Nanobody design against a bacterial KTSC domain-containing protein

The site on this bacterial KTSC domain-containing protein offers few large side chains to grip. Its centre is a strand of alanines and glycine, with charged residues nearby, so a binder has to make use of exposed backbone and small nonpolar surfaces while accommodating those charges. The binder here is a 126-residue nanobody (VHH). All structures and binding effects below come from computation, not from laboratory measurement.

Target sequence: MHGLDSLSLAAAGYDAREKELTLAFRHGGIYRYFGVPRRAYRALMRAESKGQFFTGQIRGHYRFEKLDSP

Starting nanobody: QVQLVESGGGLVQAGGSLRLSCAVSGRTLSRSFIGWFRQAPGKEREFVAGIRWSDGSTYVADSAKGRFTISRDNAKNSVYLQMDSLKPEDTALYYCAALTRNWDDFEFHPILFYYWGQGTQVTVSS

Computed backbone of the complex, before any changes:
């Protein structure tokens, strides 16, 4: 866990057929992002800072919903 | 609705073997990943092994490779964890869990699994 990083990513899952990215955060909930191309998912997983990548490239760029459960 | 029932836990001496079973009911497994997780006292739940039902692909954590084997019985909707060469550090509560999403790629982290069994205790004595 990063010290003050409240957006620390705990786990991710990707459905290429539906272009759905599910993100679970260590200190937040579970979110599903829609219309996410595979290249964006791969870039997130390869990012040196996944939190910074999410904030810059995913958050606010895709329609999403907060989930009660994965 | 999915129900998972674990069995086969117990007390065994180091070097011994146990076979855990997970009976899954409630719906078809064709779009499911079934995983075994374990939790030792004071530790977080960790992935041990899993199987993707659609193609039978198996995944085993590094700590268990060469010692544990996961398999399935399609007709009985059951998953098995054969545990050989057991060590005291394998002592834990073992859970069967199901992810019923057809994800192409995902991390074997407990937060992504929605359905869980009650757990079966494995205790390995020196």
């Amino acid at each position: 866990m990063h010290g003050l990083d409240s957006l620390s990513l705990a786990a991710a899952g990707y459905d290429a057929r539906e272009k759905e990215l599910t993100l679970a955060f260590r200190h937040g909930g579970i979110y599903r992002y829609f219309g996410v191309p595979r290249r964006a998912y791969r870039a997130l997983m390869r990012a040196e800072s996944k939190g910074q990548f999410f904030t810059g490239q995913i958050r606010g760029h895709y329609r999403f919903e907060k989930l009660d459960s994965p | 609705q999915v129900q998972l029932v674990e069995s086969g836990g117990g007390l065994v001496q180091a070097g011994g073997s146990l076979r855990l079973s997970c009976a899954v009911s409630g719906r078809t497994l064709s779009r499911s990943f079934i995983g075994w997780f374990r939790q030792a006292p004071g530790k977080e739940r960790e992935f041990v092994a899993g199987i993707r039902w659609s193609d039978g692909s198996t995944y085993v954590a590094d700590s268990a490779k060469g010692r544990f084997t996961i398999s399935r019985d399609n007709a009985k909707n059951s998953v098995y964890l054969q545990m050989d060469s057991l060590k005291p550090e394998d002592t834990a509560l073992y859970y069967c869990a199901a992810l019923t999403r057809n994800w192409d790629d995902f991390e074997f982290h407990p937060i992504l699994f929605y359905y869980w069994g009650q757990g079966t205790q494995v205790t390995v004595s020196s």

Residues are numbered sequentially along each chain, with no antibody numbering scheme. The starting design meets the target mainly through CDR3, where D104 and D105 form backbone hydrogen bonds with target Y14, and E107 does so with target A12. Each trial mutates the running best, which at first is the starting design.

Trial 1. I111P is predicted to leave the binder's hold on the target much looser than that of the running best. In CDR3, I111 rests against target A24, whereas the proline variant cannot be placed reliably on the target. Proline has less reach, lacks a backbone NH and restricts the chain, so it may both remove a nonpolar contact and distort the loop. I111 stays.

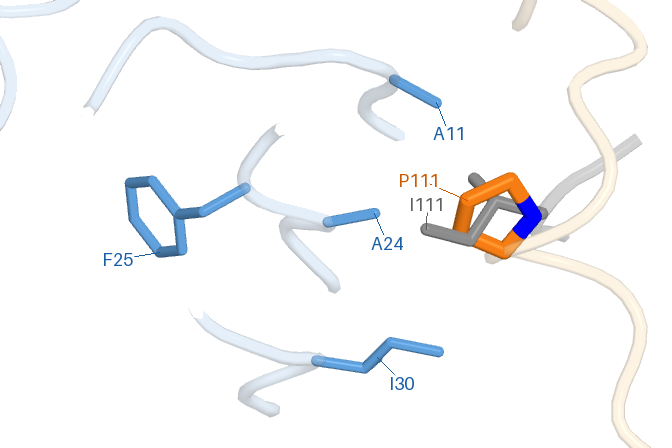
I111P near target A11, A24, F25 and I30, with the old side chain gray, the new one orange and target residues blue, as in all close-ups. These views use one predicted model apiece and draw its polar contacts as dashes; the discussion ignores those that don't recur across predictions.

Trial 2. Change: W103F. Predicted effect on the binder's hold: much tighter. In CDR3, W103 lies against target G13, Y14, D15 and T22, and phenylalanine keeps all of these except D15. Elsewhere, binder R101 gains a hydrogen bond to the backbone of target S69 and contact with P70, while binder E107 reaches target M45. The smaller ring probably fits better over the glycine and lets the surrounding loop settle. This variant becomes the running best.

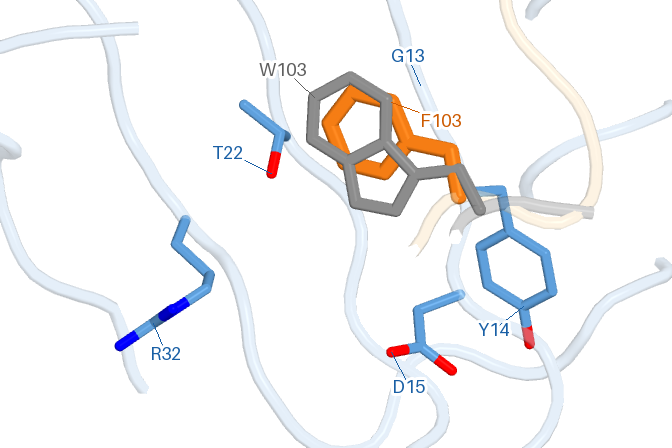
W103F with target G13, Y14, D15, T22 and R32.

Trial 3. Should the binder carry L112V, its affinity is expected to fall sharply. L112 in CDR3 contacts target A11. Valine touches both A10 and A11, but the binder shifts: its F103 moves from target G13 and Y14 to A11 and A12, and its D104 pairs with the backbone of A12 instead of Y14. The shorter, beta-branched side chain seems to favor a poorer alignment along the strand. L112 is retained.

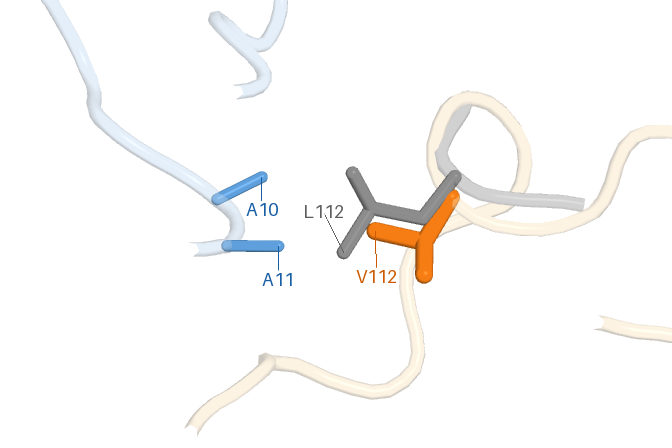
L112V with target A10 and A11, the old binder superimposed on the new pose.

Trial 4. The D104W form is modelled as gripping the target far less tightly. Besides pairing with target Y14, the CDR3 residue D104 lies against A16 and hydrogen bonds to its backbone, though it sits near the like-charged D15. Tryptophan removes that charge, yet no dependable binding arrangement emerges. A bulky indole is probably a poor substitute for a small hydrogen-bond acceptor here, and the mutation is dropped.

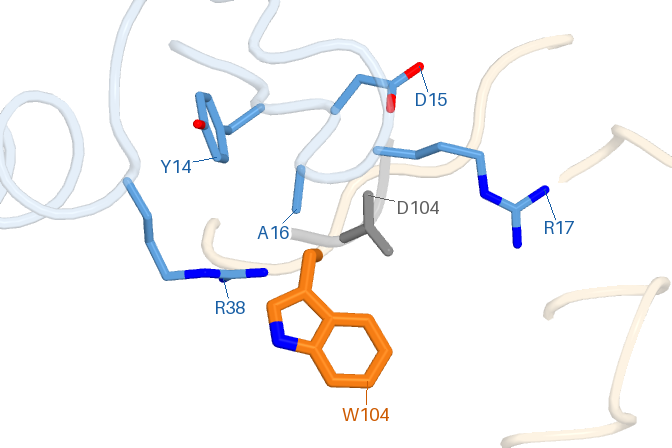
D104W with target Y14, D15, A16, R17 and R38, the variant superimposed on the earlier design's pose.

Trial 5. For R31K with S32A, predicted binding improves relative to the running best. Both binder positions are in CDR1, and neither keeps steady contact with the target before or after the change. Lysine preserves the positive charge, and alanine removes a hydroxyl. The contacts do not explain the gain, and neither mutation can be credited alone. Both are carried forward in the new running best.

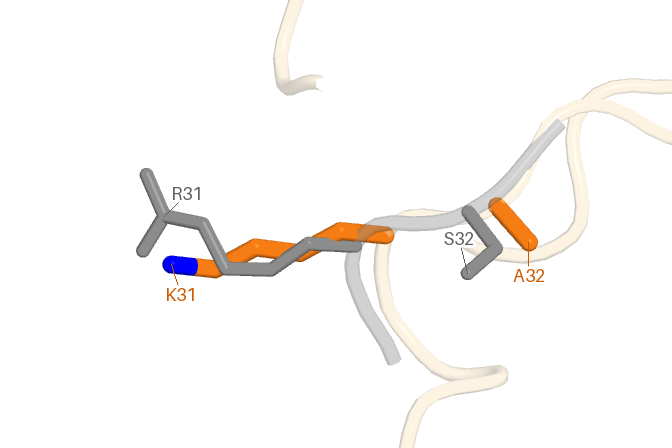
R31K and S32A, with no target residue close enough to be drawn.

Trial 6. N102T with D105E leaves the predicted hold about as it was. In CDR3, N102 only grazes target D15, whereas threonine hydrogen bonds to it. Glutamate at binder position 105 keeps the backbone pairing with target Y14 and the contact with Y41, but trades the hydrogen bond to Y41 for salt bridges with R38 and R42. These gains may be offset by the lost bond and the cost of drawing charges out of water. Neither mutation is kept.

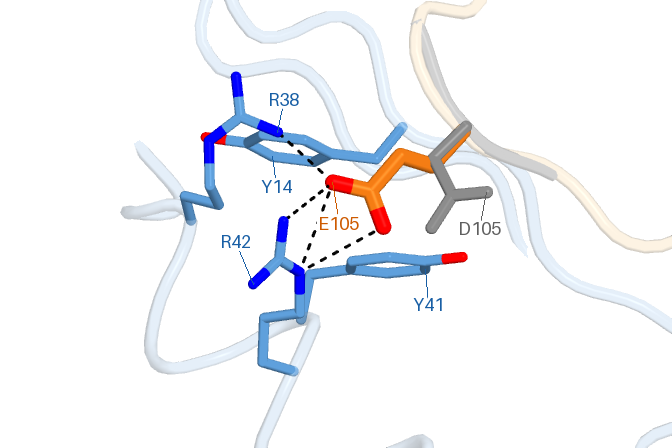
D105E with target Y14, R38, Y41 and R42.

Trial 7. Change: F106E with I111T. Computed effect on the hold: far looser. In the running best's CDR3, F106 brushes target A12, G13 and Y41, and I111 rests on A10 and A24. The double mutant finds no well-defined position on the target. Both mutations put polar groups beside largely nonpolar surface, and F106 may also support the loop's shape, but their effects cannot be separated. The running best stands.

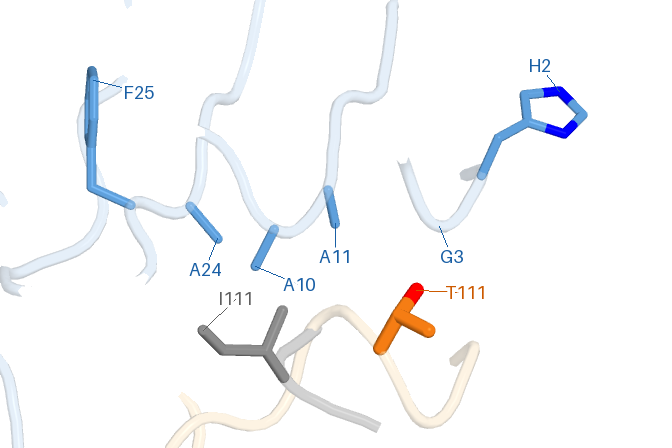
I111T with target H2, G3, A10, A11, A24 and F25.

Trial 8. Should the binder carry E107R and L112V, its predicted affinity drops steeply. In CDR3, E107 lies against target A11 and M45 and hydrogen bonds to the backbone of A12, while L112 contacts A11. With both changed, the placement of the binder becomes uncertain. Arginine cannot replace glutamate as a side-chain acceptor, but L112V alone is already very damaging, so the effect of E107R is unresolved. Both are discarded.

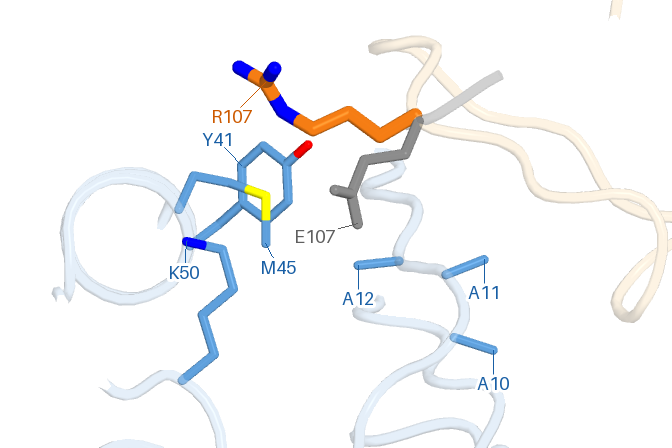
E107R with target A10, A11, A12, Y41, M45 and K50.

Trial 9. The H109W form is predicted to grip much less tightly. H109 in CDR3 sits against target A10 and A11, and the tryptophan variant yields no trustworthy complex. Although an indole offers more nonpolar surface, it may be too large to fit where the loop runs close to these alanines. H109 remains.

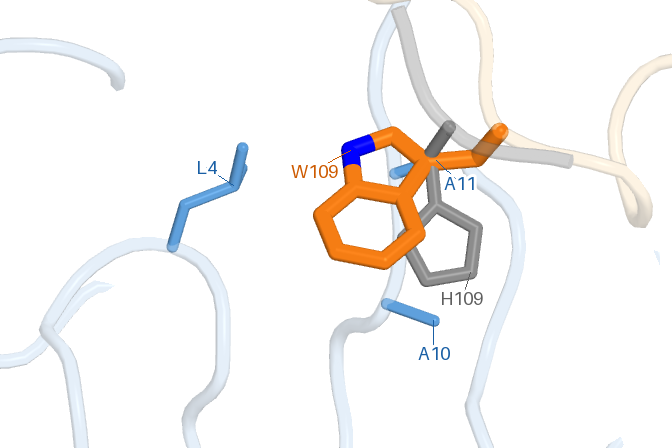
H109W with target L4, A10 and A11.

Trial 10. For R101L, modelled binding deteriorates severely. R101 in CDR3 touches target P70 and hydrogen bonds to the backbone of S69 and P70, despite the nearby positive charge of target R32. Leucine contacts target I30 and L67 instead, and the binder slides. Its F103 leaves target G13 and Y14 for A11, A12 and A24, and its D104 loses the backbone pairing with Y14. The arginine's hydrogen bonds appear to be worth more than relief from repulsion, and R101 is kept.

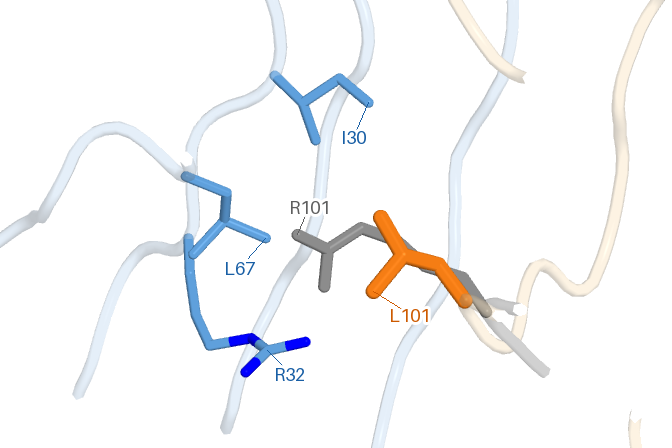
R101L with target I30, R32 and L67, the old binder superimposed on the new pose.

Trial 11. F103Y with F106K leaves the computed hold far looser than that of the running best. In CDR3, F103 covers target G13, Y14 and T22, while F106 makes only glancing contact with A12, G13 and Y41. No reliable arrangement is found for the double mutant. The added hydroxyl may crowd a close fit, or the lysine may be costly beside nonpolar surface, and this trial cannot tell which matters. Both phenylalanines stay.

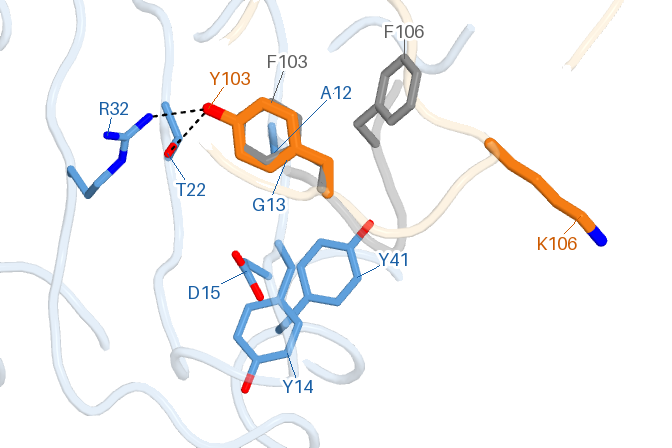
F103Y and F106K with target A12, G13, Y14, D15, T22, R32 and Y41.

Trial 12. Change: D104V. Predicted effect on the hold: much looser. Valine keeps the backbone pairing with target Y14 and the contact with A16, and removes the charge beside D15, but the hydrogen bond to the A16 backbone disappears. Binder D105 also loses its hydrogen bond to target Y41, and binder I111 its contact with A10. Together with D104W, this suggests that aspartate's acceptor group helps to seat the loop. D104 is retained.

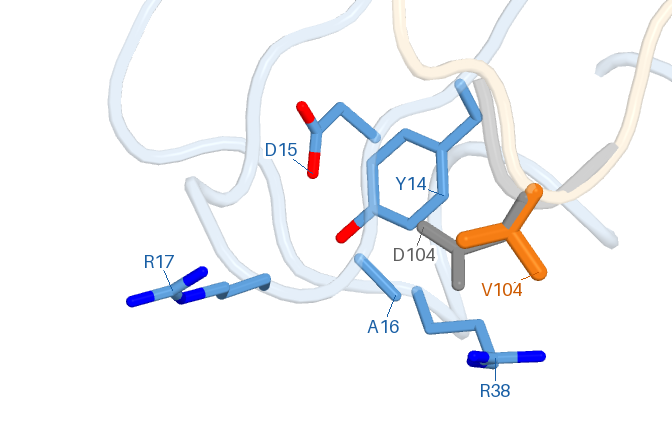
D104V with target Y14, D15, A16, R17 and R38.

Trial 13. Should the binder carry R101L and L112F, its affinity is expected to fall greatly. Phenylalanine extends the contact of binder position 112 from target A11 to A12, G13 and A24. Leucine at 101, however, only skims target T22, R32 and L67, without the arginine's hydrogen bonds to S69 and P70. R101L could account for the loss by itself, so the value of L112F is unknown. Neither is carried forward.

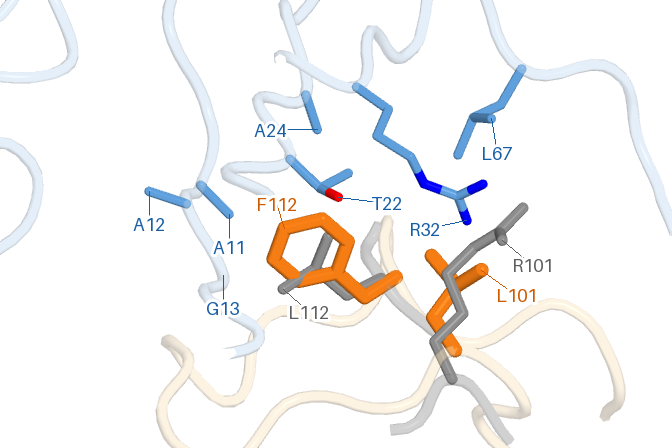
L112F and R101L with target A11, A12, G13, T22, A24, R32 and L67.

Trial 14. The F103A form grips far less tightly in the prediction. It removes the ring that lies over target G13, Y14 and T22, and the binder no longer has a clear position on the target. Set beside W103F, this suggests an optimum size, with tryptophan larger than ideal and alanine too small to cover the surface. F103 stays.

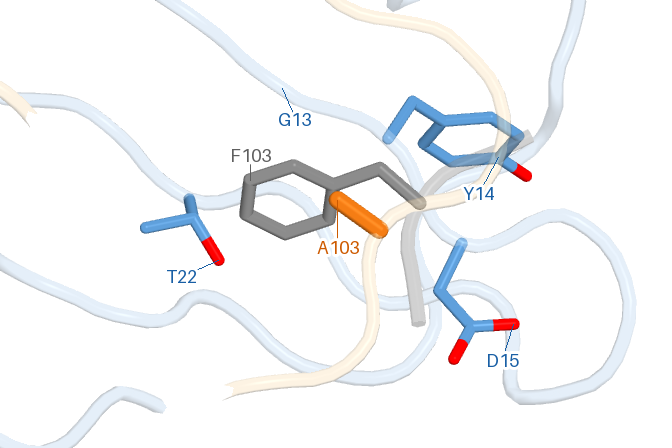
F103A with target G13, Y14, D15 and T22.

Trial 15. For I111F, predicted binding deteriorates relative to the running best. Phenylalanine preserves the isoleucine's contacts with target A10 and A24 and also reaches F25 and R26, so lost contacts do not explain the result. The decline is milder than with proline, which suggests that a large nonpolar group partly serves here but that isoleucine's shape fits better. I111 is kept.

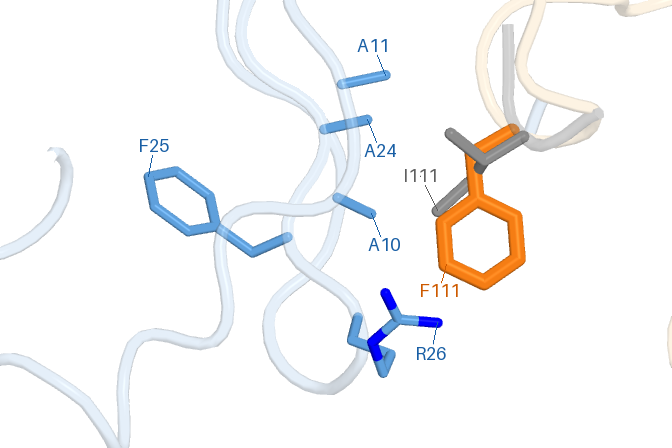
I111F with target A10, A11, A24, F25 and R26.

Trial 16. Y114R is predicted to leave the binder's hold tighter than that of the running best. In CDR3, Y114 lies against target S69 and P70, at the end of the chain shown. Arginine maintains those contacts and adds a hydrogen bond to S69. Its long, flexible side chain can both lie along a surface and donate hydrogen bonds, which plausibly explains the gain. The mutation is carried forward.

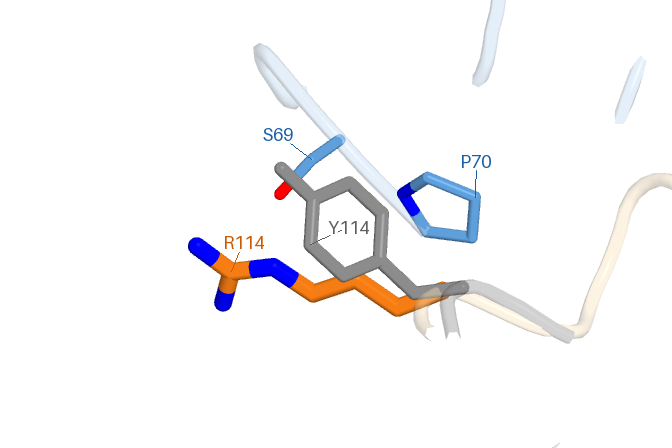
Y114R with target S69 and P70.

The best design overall carries R31K, S32A, W103F and Y114R. Its interface is modelled with confidence, and its predicted binding is much stronger than that of the starting design.

Final nanobody: QVQLVESGGGLVQAGGSLRLSCAVSGRTLSKAFIGWFRQAPGKEREFVAGIRWSDGSTYVADSAKGRFTISRDNAKNSVYLQMDSLKPEDTALYYCAALTRNFDDFEFHPILFRYWGQGTQVTVSS

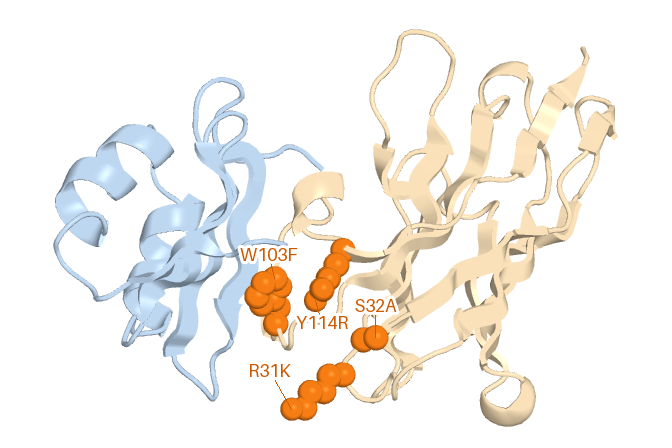
The final complex, with the target pale blue, the binder pale orange and side chains that differ from the start as orange spheres.

For this target, the predictions favor a CDR3 aligned along the alanine-rich strand, with the backbone of binder positions 104 and 105 paired to target Y14, and that of 107 to A12. Position 103 does best with phenylalanine over target G13, Y14 and T22. Position 104 favors aspartate, which can accept a hydrogen bond from the backbone of target A16, while 105 tolerates glutamate, at least alongside N102T. Binder H109, I111 and L112 supply medium-sized side chains to cover target A10, A11 and A24, and arginines at 101 and 114 hydrogen bond to the target's S69 and P70 end. The CDR1 pair K31 and A32 is also favored, for reasons the contacts do not show.

The predictions argue against tryptophan at binder positions 103, 104 and 109, alanine at 103, proline or phenylalanine at 111, and valine at 112. They also disfavor swapping R101 or D104 for a hydrophobic residue, even though each sits near a like charge. F106 and E107 are safest left alone, although they are changed only in combination with other mutations. Added contacts alone are a poor guide here, particularly when the loop slips out of alignment with the target strand.